Biochemist: The target is a phospholipase A2 from Micrococcales: MPQASAASPAAATEETNGCSYSPDHWGRADFKPTCDDHDRCYSSTSFVDRLDCDTVFLSGLTASCTRAYPTETIRRNACLGVANVYYYAVRNAGGAFYEGQGLNN

The starting nanobody, numbered sequentially like the target, is: QVQLQESGGGTVQPGGSLKLSCSAAPEIADSIEVVGWFRQAPGQEREFVAGIIVGFGLAYYADSVKGRFTISRDNAMNAVYLQMNSVKAEDTAVYYCAASLRLFVSGKAEDYDYWGQGTQVTVSS

Predicted complex (target, then binder):
Amino acid sequence: MPQASAASPAAATEETNGCSYSPDHWGRADFKPTCDDHDRCYSSTSFVDRLDCDTVFLSGLTASCTRAYPTETIRRNACLGVANVYYYAVRNAGGAFYEGQGLNN
Amino acid sequence: QVQLQESGGGTVQPGGSLKLSCSAAPEIADSIEVVGWFRQAPGQEREFVAGIIVGFGLAYYADSVKGRFTISRDNAMNAVYLQMNSVKAEDTAVYYCAASLRLFVSGKAEDYDYWGQGTQVTVSS
């Protein structure tokens, strides 16, 4: 009887996103669209400098926090703190992942 | 109907300058997040030229035009401009304005939601 061949290298490569090392959400704040945009900004089809990608990234994360917690100041500030941690992570380690055609700054 | 409209195309000598404009219909103008300029020479694929993230005023360029072209926005007129300086024969193409309603920073044509009809730029040498 023929055996099915295993052709799936399932864990060989994940499409690592700007959020791969961090959750896509914090409470009600949805970071995934911002992370997806940041990944696209780092991709080989992008002409945007890495620093500019990261600046837009922080702004998007910040907006997600404000949208999620418009009146809940303590939770909003905690969310903004996480947004800054995400930003620091890409500023510190993102250079190895930047594949764009802009400056890797 | 007409959502984006280019103007300013024409004939220019090598080394000269030309300014293109892209106007958005009022219905979408406040929703536009990114504006890009693309160009297509005969027999070639449409290629990215320049883009701007309108909320940040943050411009970015293809390497072939960096330092020669400047993209900018006039918020009062809901218009985006492409200032083309030091033009070369290889800049001859139909130039298209494109807009995205999402903050998609991309040089890929399929990531843009609205397109103008194009304006011809001819660099005569």

Structural biologist: All structures and outcomes here are computed rather than measured, with each effect judged by comparing predicted interfaces.

Biochemist: What does Phe56Leu + Tyr60Lys do in the nanobody's CDR2?

Structural biologist: It ranks far lower than the start, which remains the working design. Originally, Phe56 rests against the target's Val56 and Ser59, and Tyr60 against its Phe47 and Val48. With both rings gone, no reliable binding pose emerges, and either change could be responsible.

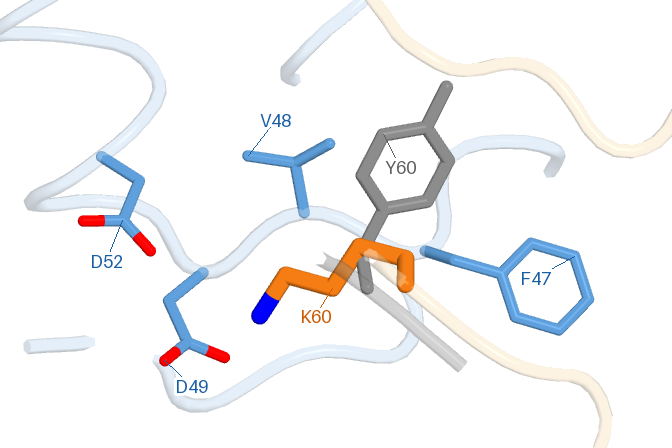
Tyr60Lys near target Phe47, Val48, Asp49 and Asp52, with the old side chain gray, the new one orange and target residues blue. These views use one predicted model apiece and draw its polar contacts as dashes; a bond that most other predictions lack is treated as absent in the text.

Biochemist: How about Tyr60Asp + Gly107Ala?

Structural biologist: The pair comes out far behind in the prediction, with no dependable pose. Besides removing the tyrosine, it adds a methyl group at CDR3's Gly107, whose backbone hydrogen-bonds to the backbone of target Thr45.

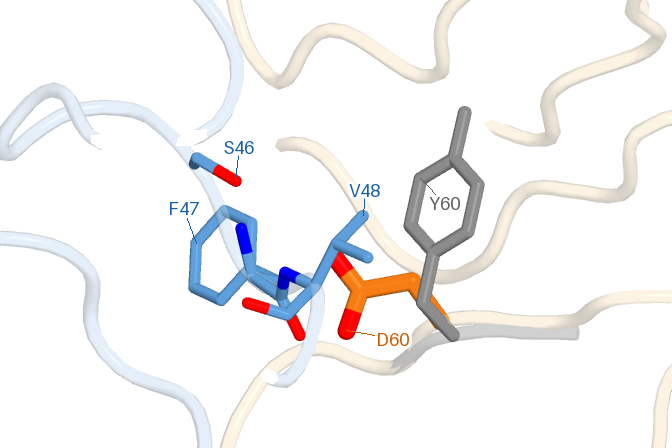
Tyr60Asp laid onto the earlier pose, beside target Ser46, Phe47 and Val48.

Biochemist: And Tyr60Asp by itself?

Structural biologist: It too ranks far lower and leaves the pose uncertain. This change alone could therefore account for the previous result, so we learn little about Ala107. A short, charged carboxylate is probably a poor substitute for a ring covering the target's hydrophobic Phe47 and Val48.

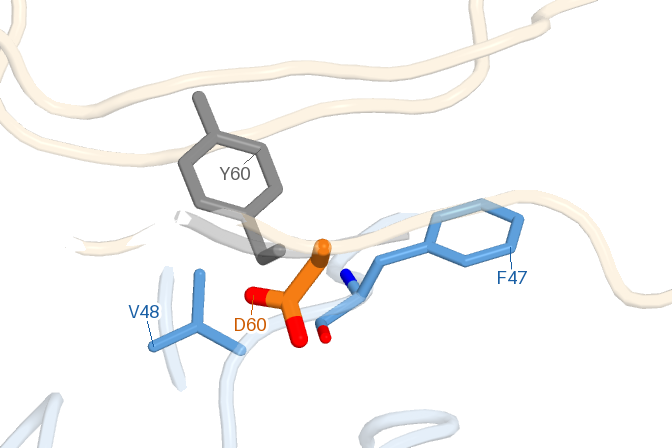
Tyr60Asp beside target Phe47 and Val48.

Biochemist: What happens with Phe104Trp + Asp111Glu in CDR3?

Structural biologist: The modelled interface improves, and this becomes the working design. Phe104 lies against target Asp37 and Arg40, whereas the tryptophan rests on Arg40. Asp111 only grazes that arginine, but glutamate, one carbon longer, forms a salt bridge with it. The nanobody's Ser106 also gains a hydrogen bond to target Thr45, while framework Ala62 leaves target Phe47. A broader ring and a longer acid both plausibly suit arginine, though their contributions can't be separated.

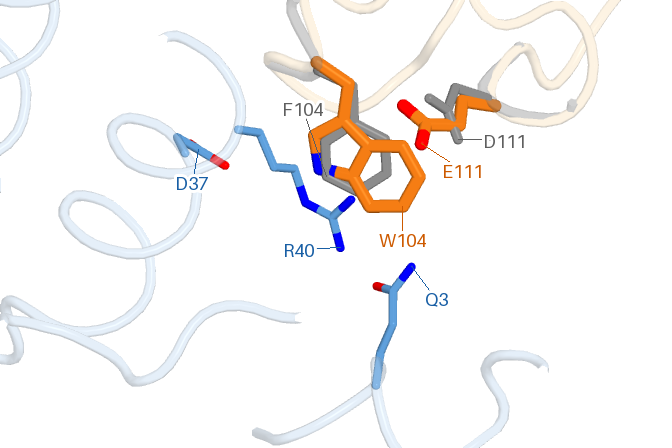
Phe104Trp + Asp111Glu near target Asp37 and Arg40, with the old binder laid onto the new pose.

Biochemist: What about Ser106Lys, in the same loop?

Structural biologist: That is expected to hurt badly. The hydroxyl that can bond to target Thr45 is gone, and the nanobody has no convincing pose. Lysine may be too long here, or its positive charge may be unwelcome near target Arg40.

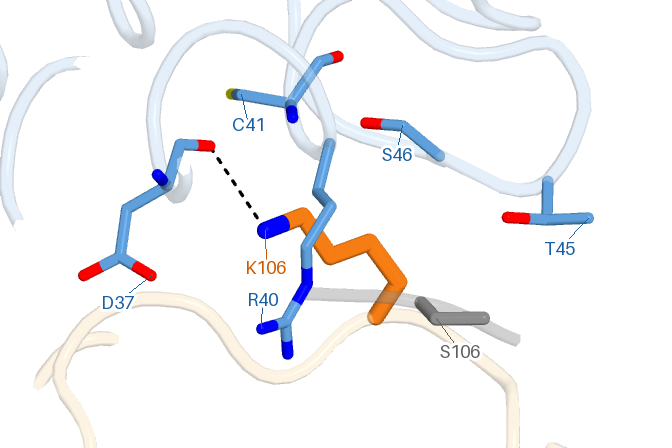
Ser106Lys among target Asp37, Arg40, Cys41, Thr45 and Ser46.

Biochemist: How does Arg102Tyr fare, also in CDR3?

Structural biologist: It comes out far ahead in the prediction and joins the working design. The arginine has no consistent partner, while tyrosine settles against target Asp37. Other nanobody residues adjust: Tyr60 hydrogen-bonds to target Asp52, the Leu103 backbone bonds to Asp37, and Trp104 takes over from Val105 against Cys41. Ser106 gives up its bond to Thr45. My inference is that the ring helps seat the loop, and that removing a positive charge near target Arg40 may help too.

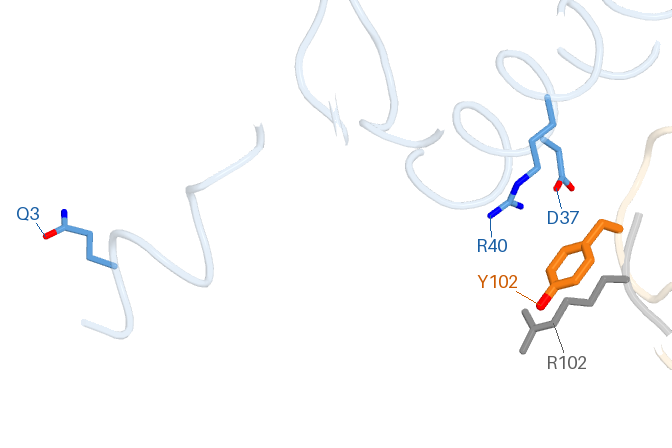
Arg102Tyr near target Asp37 and Arg40.

Biochemist: Staying in CDR3, what does Leu103Arg + Lys108Thr give?

Structural biologist: The modelled interface deteriorates sharply. Leu103 has its backbone bond to target Asp37 and a hydrophobic contact with target Val56. Arginine keeps neither and sits near the target's Arg40, where like charges should repel. Meanwhile, Thr108 hardly reaches target Thr45, which the longer lysine lies against. Both could contribute.

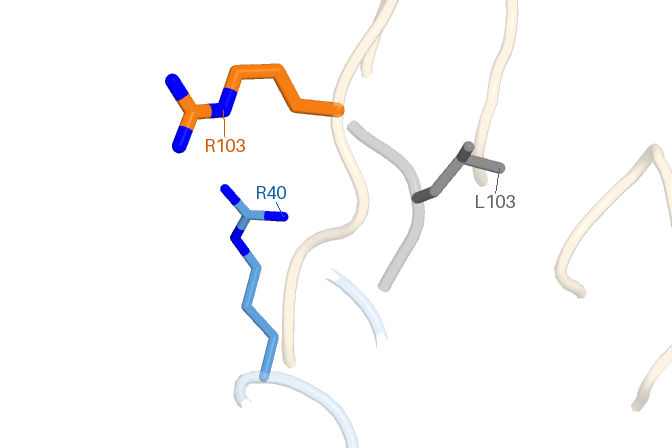
Leu103Arg near target Arg40, with the old binder laid onto the new pose.

Biochemist: And Leu103Pro + Ser106Gly?

Structural biologist: This ranks far below the working design, without a trustworthy pose. Proline lacks both a backbone NH and leucine's reach toward target Val56. Ser106 only brushes target Thr45 and Phe47 at this stage, but glycine could loosen the loop. The two effects can't be untangled.

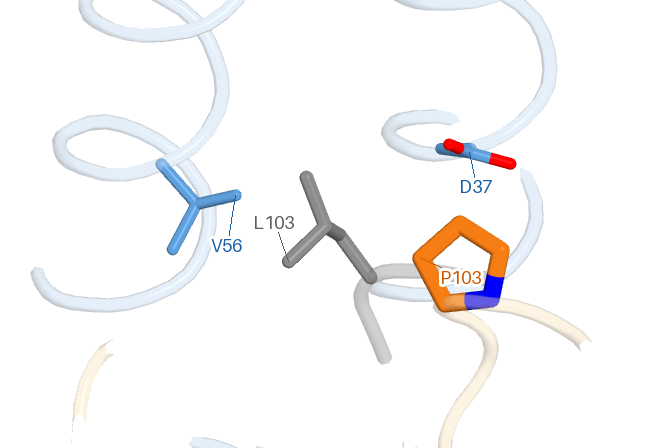
Leu103Pro near target Asp37 and Val56.

Biochemist: What does Gly107Gln do on its own?

Structural biologist: It comes out behind in the prediction, so glycine stays. The backbone bond to target Thr45 survives, the new side chain touches Thr45 and Phe47, and the nanobody's Leu103 gains contact with target Asp37. Those added contacts don't explain the drop. Perhaps the loop favors a backbone shape that glycine adopts more easily.

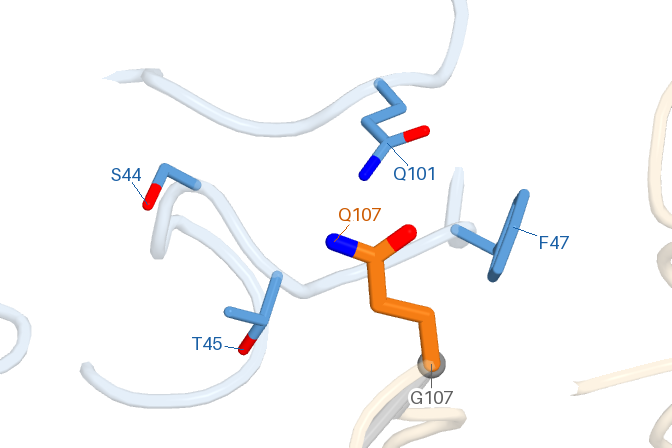
Gly107Gln near target Ser44, Thr45 and Phe47.

Biochemist: How does Tyr60Phe + Ser106Trp compare?

Structural biologist: Together they are expected to hurt considerably, and the pose becomes unreliable. Phenylalanine keeps a ring for target Phe47 and Val48 but lacks the hydroxyl to bond with Asp52. Tryptophan puts great bulk where a small serine sits. Since crowding could be enough, this doesn't establish that the hydroxyl is essential.

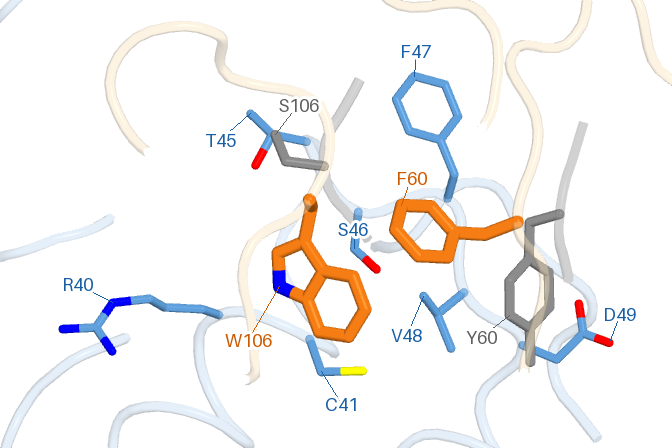
Tyr60Phe + Ser106Trp with target Arg40, Cys41 and the stretch from Thr45 to Asp49.

Biochemist: What about Phe56Leu + Tyr102Ser?

Structural biologist: The variant ranks much lower. Leu56 scarcely meets target Val56, whereas phenylalanine covers both it and Ser59. Ser102 only skims target Asp37, and the Leu103 backbone loses its bond to that residue. The smaller side chains seem to leave both patches underfilled.

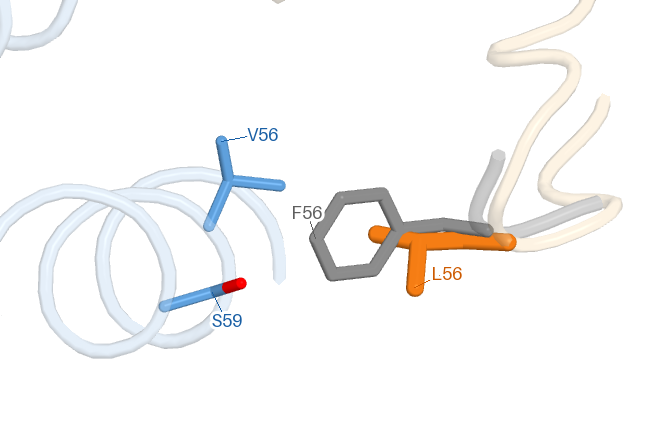
Phe56Leu beside target Val56 and Ser59.

Biochemist: And with Tyr60Arg + Ser106Gln?

Structural biologist: The prediction puts it far behind, with no settled pose. Arginine might seem a partner for target Asp52, but it sacrifices the aromatic ring against Phe47 and Val48. Glutamine also lengthens the side chain beside target Thr45, so the cause is ambiguous.

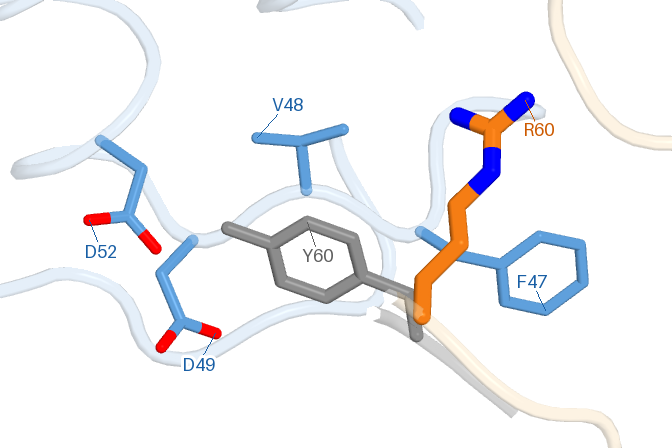
Tyr60Arg near target Phe47, Val48, Asp49 and Asp52.

Biochemist: What does the single change Phe56Ile do?

Structural biologist: It ranks far lower, and the nanobody can't be placed with confidence. Isoleucine is still hydrophobic, so that property alone appears insufficient. The helical surface at target Val56 and Ser59 probably suits phenylalanine's reach and flat face better than a short, branched chain.

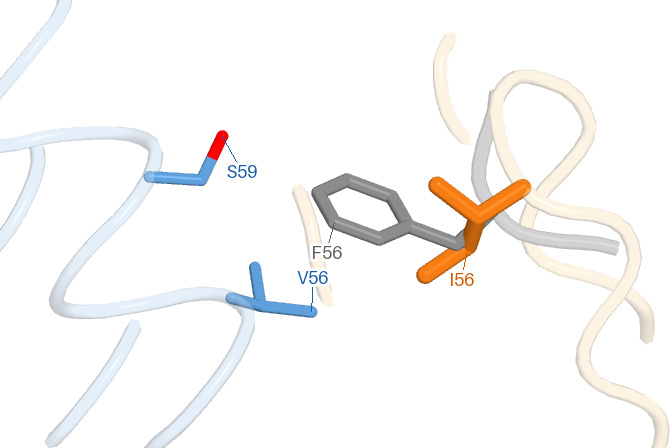
Phe56Ile laid onto the earlier pose, beside target Val56 and Ser59.

Biochemist: How about Val34Ser + Val54Thr, in CDR1 and CDR2 respectively?

Structural biologist: The modelled interface improves, and both enter the working design. Neither position makes lasting contact with the target, before or after. Elsewhere, Tyr102 now lies against target Arg40, Leu103 trades its backbone bond to Asp37 for packing against it, and Ser106 regains its bond to Thr45. The more polar residues may shift the loops indirectly, but the contacts don't show how, or which change matters.

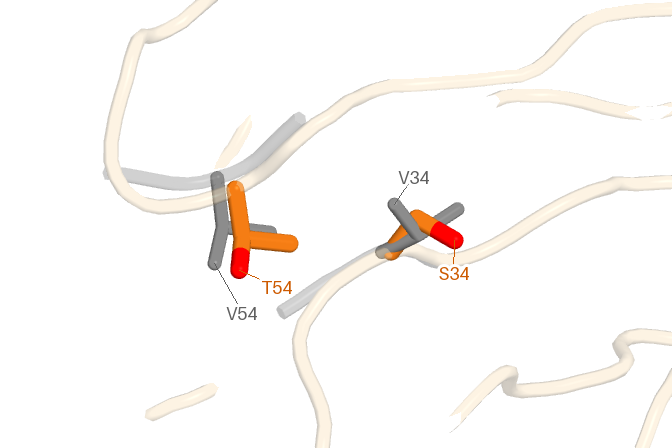
Val34Ser + Val54Thr, with no target residue close enough to be drawn.

Biochemist: What comes of Phe56Leu + Lys108Arg?

Structural biologist: The modelled interface deteriorates greatly. Leu56 again makes only glancing contact with target Val56 and misses Ser59. Arg108 lies against target Thr45 as lysine does, though the nanobody's Glu111 loses a hydrogen bond it has to Thr45 in the working design. Given the isoleucine result, I suspect the missing ring, but arginine isn't cleared.

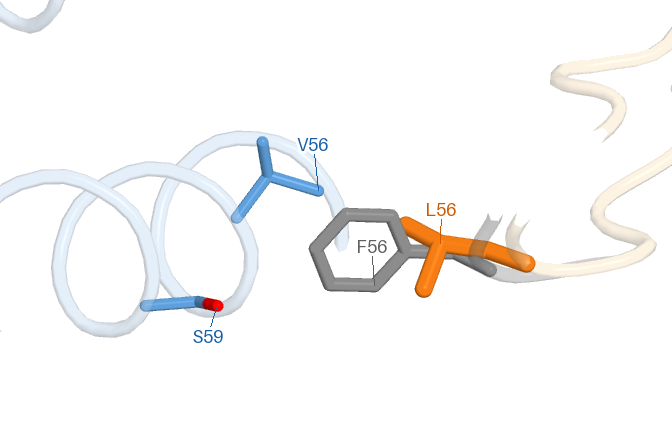
Phe56Leu next to target Val56 and Ser59.

Biochemist: And Phe56Pro + Tyr102Leu?

Structural biologist: That combination comes out far behind in the prediction. Pro56 has no steady hold on the target, and Leu102 merely grazes Asp37 and Arg40, where tyrosine rests on Arg40. Tyr60 gains packing against target Asp52, but Leu103 leaves Asp37, and both Ser106 and Glu111 lose their bonds to Thr45. Losing the two rings seems to unsettle CDR3 more widely.

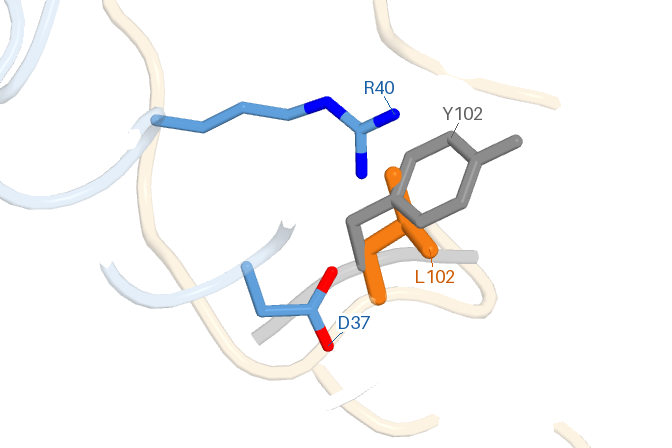
Tyr102Leu near target Asp37 and Arg40.

Biochemist: Which design is best overall?

Structural biologist: The one carrying Val34Ser + Val54Thr + Arg102Tyr + Phe104Trp + Asp111Glu. It ranks far higher than the start and has a confidently predicted interface, although whether it really binds is unknown.

Its sequence is: QVQLQESGGGTVQPGGSLKLSCSAAPEIADSIESVGWFRQAPGQEREFVAGIITGFGLAYYADSVKGRFTISRDNAMNAVYLQMNSVKAEDTAVYYCAASLYLWVSGKAEEYDYWGQGTQVTVSS

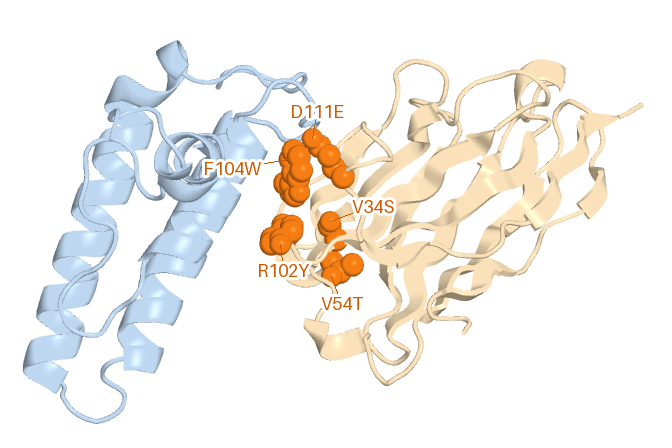
The final complex, with the target pale blue, the binder pale orange and side chains that differ from the start as orange spheres.

Biochemist: So what does this target want from a binder?

Structural biologist: The predictions favor aromatic rings on several patches. In CDR2, Phe56 covers target Val56 and Ser59, while Tyr60 covers Phe47 and Val48 and hydrogen-bonds to Asp52. The nanobody's Phe48, Ile53 and Leu58 add hydrophobic support against target Phe47, Val48 and Asp52, respectively. In CDR3, Tyr102 and Trp104 rest on target Arg40, with the tryptophan also reaching Cys41 and Ser46. Between them, nonpolar Leu103 spans target Asp37 and Val56.

The target's loop appears to want close backbone pairing, from Val105 to its Phe47 and from Gly107 to its Thr45. That threonine also hydrogen-bonds with the nanobody's Ser106 and Glu111 and touches Lys108. Glu111's earlier salt bridge is absent from the final model, so it doesn't look essential.

The predictions argue against replacing the ring at nanobody position 56 with an aliphatic chain, putting charge at 60, placing positive side chains near target Arg40, or enlarging the small residues at 106 and 107. Those warnings are firmest for Phe56Ile, Tyr60Asp, Ser106Lys and Gly107Gln, each of which ranks lower as a single change.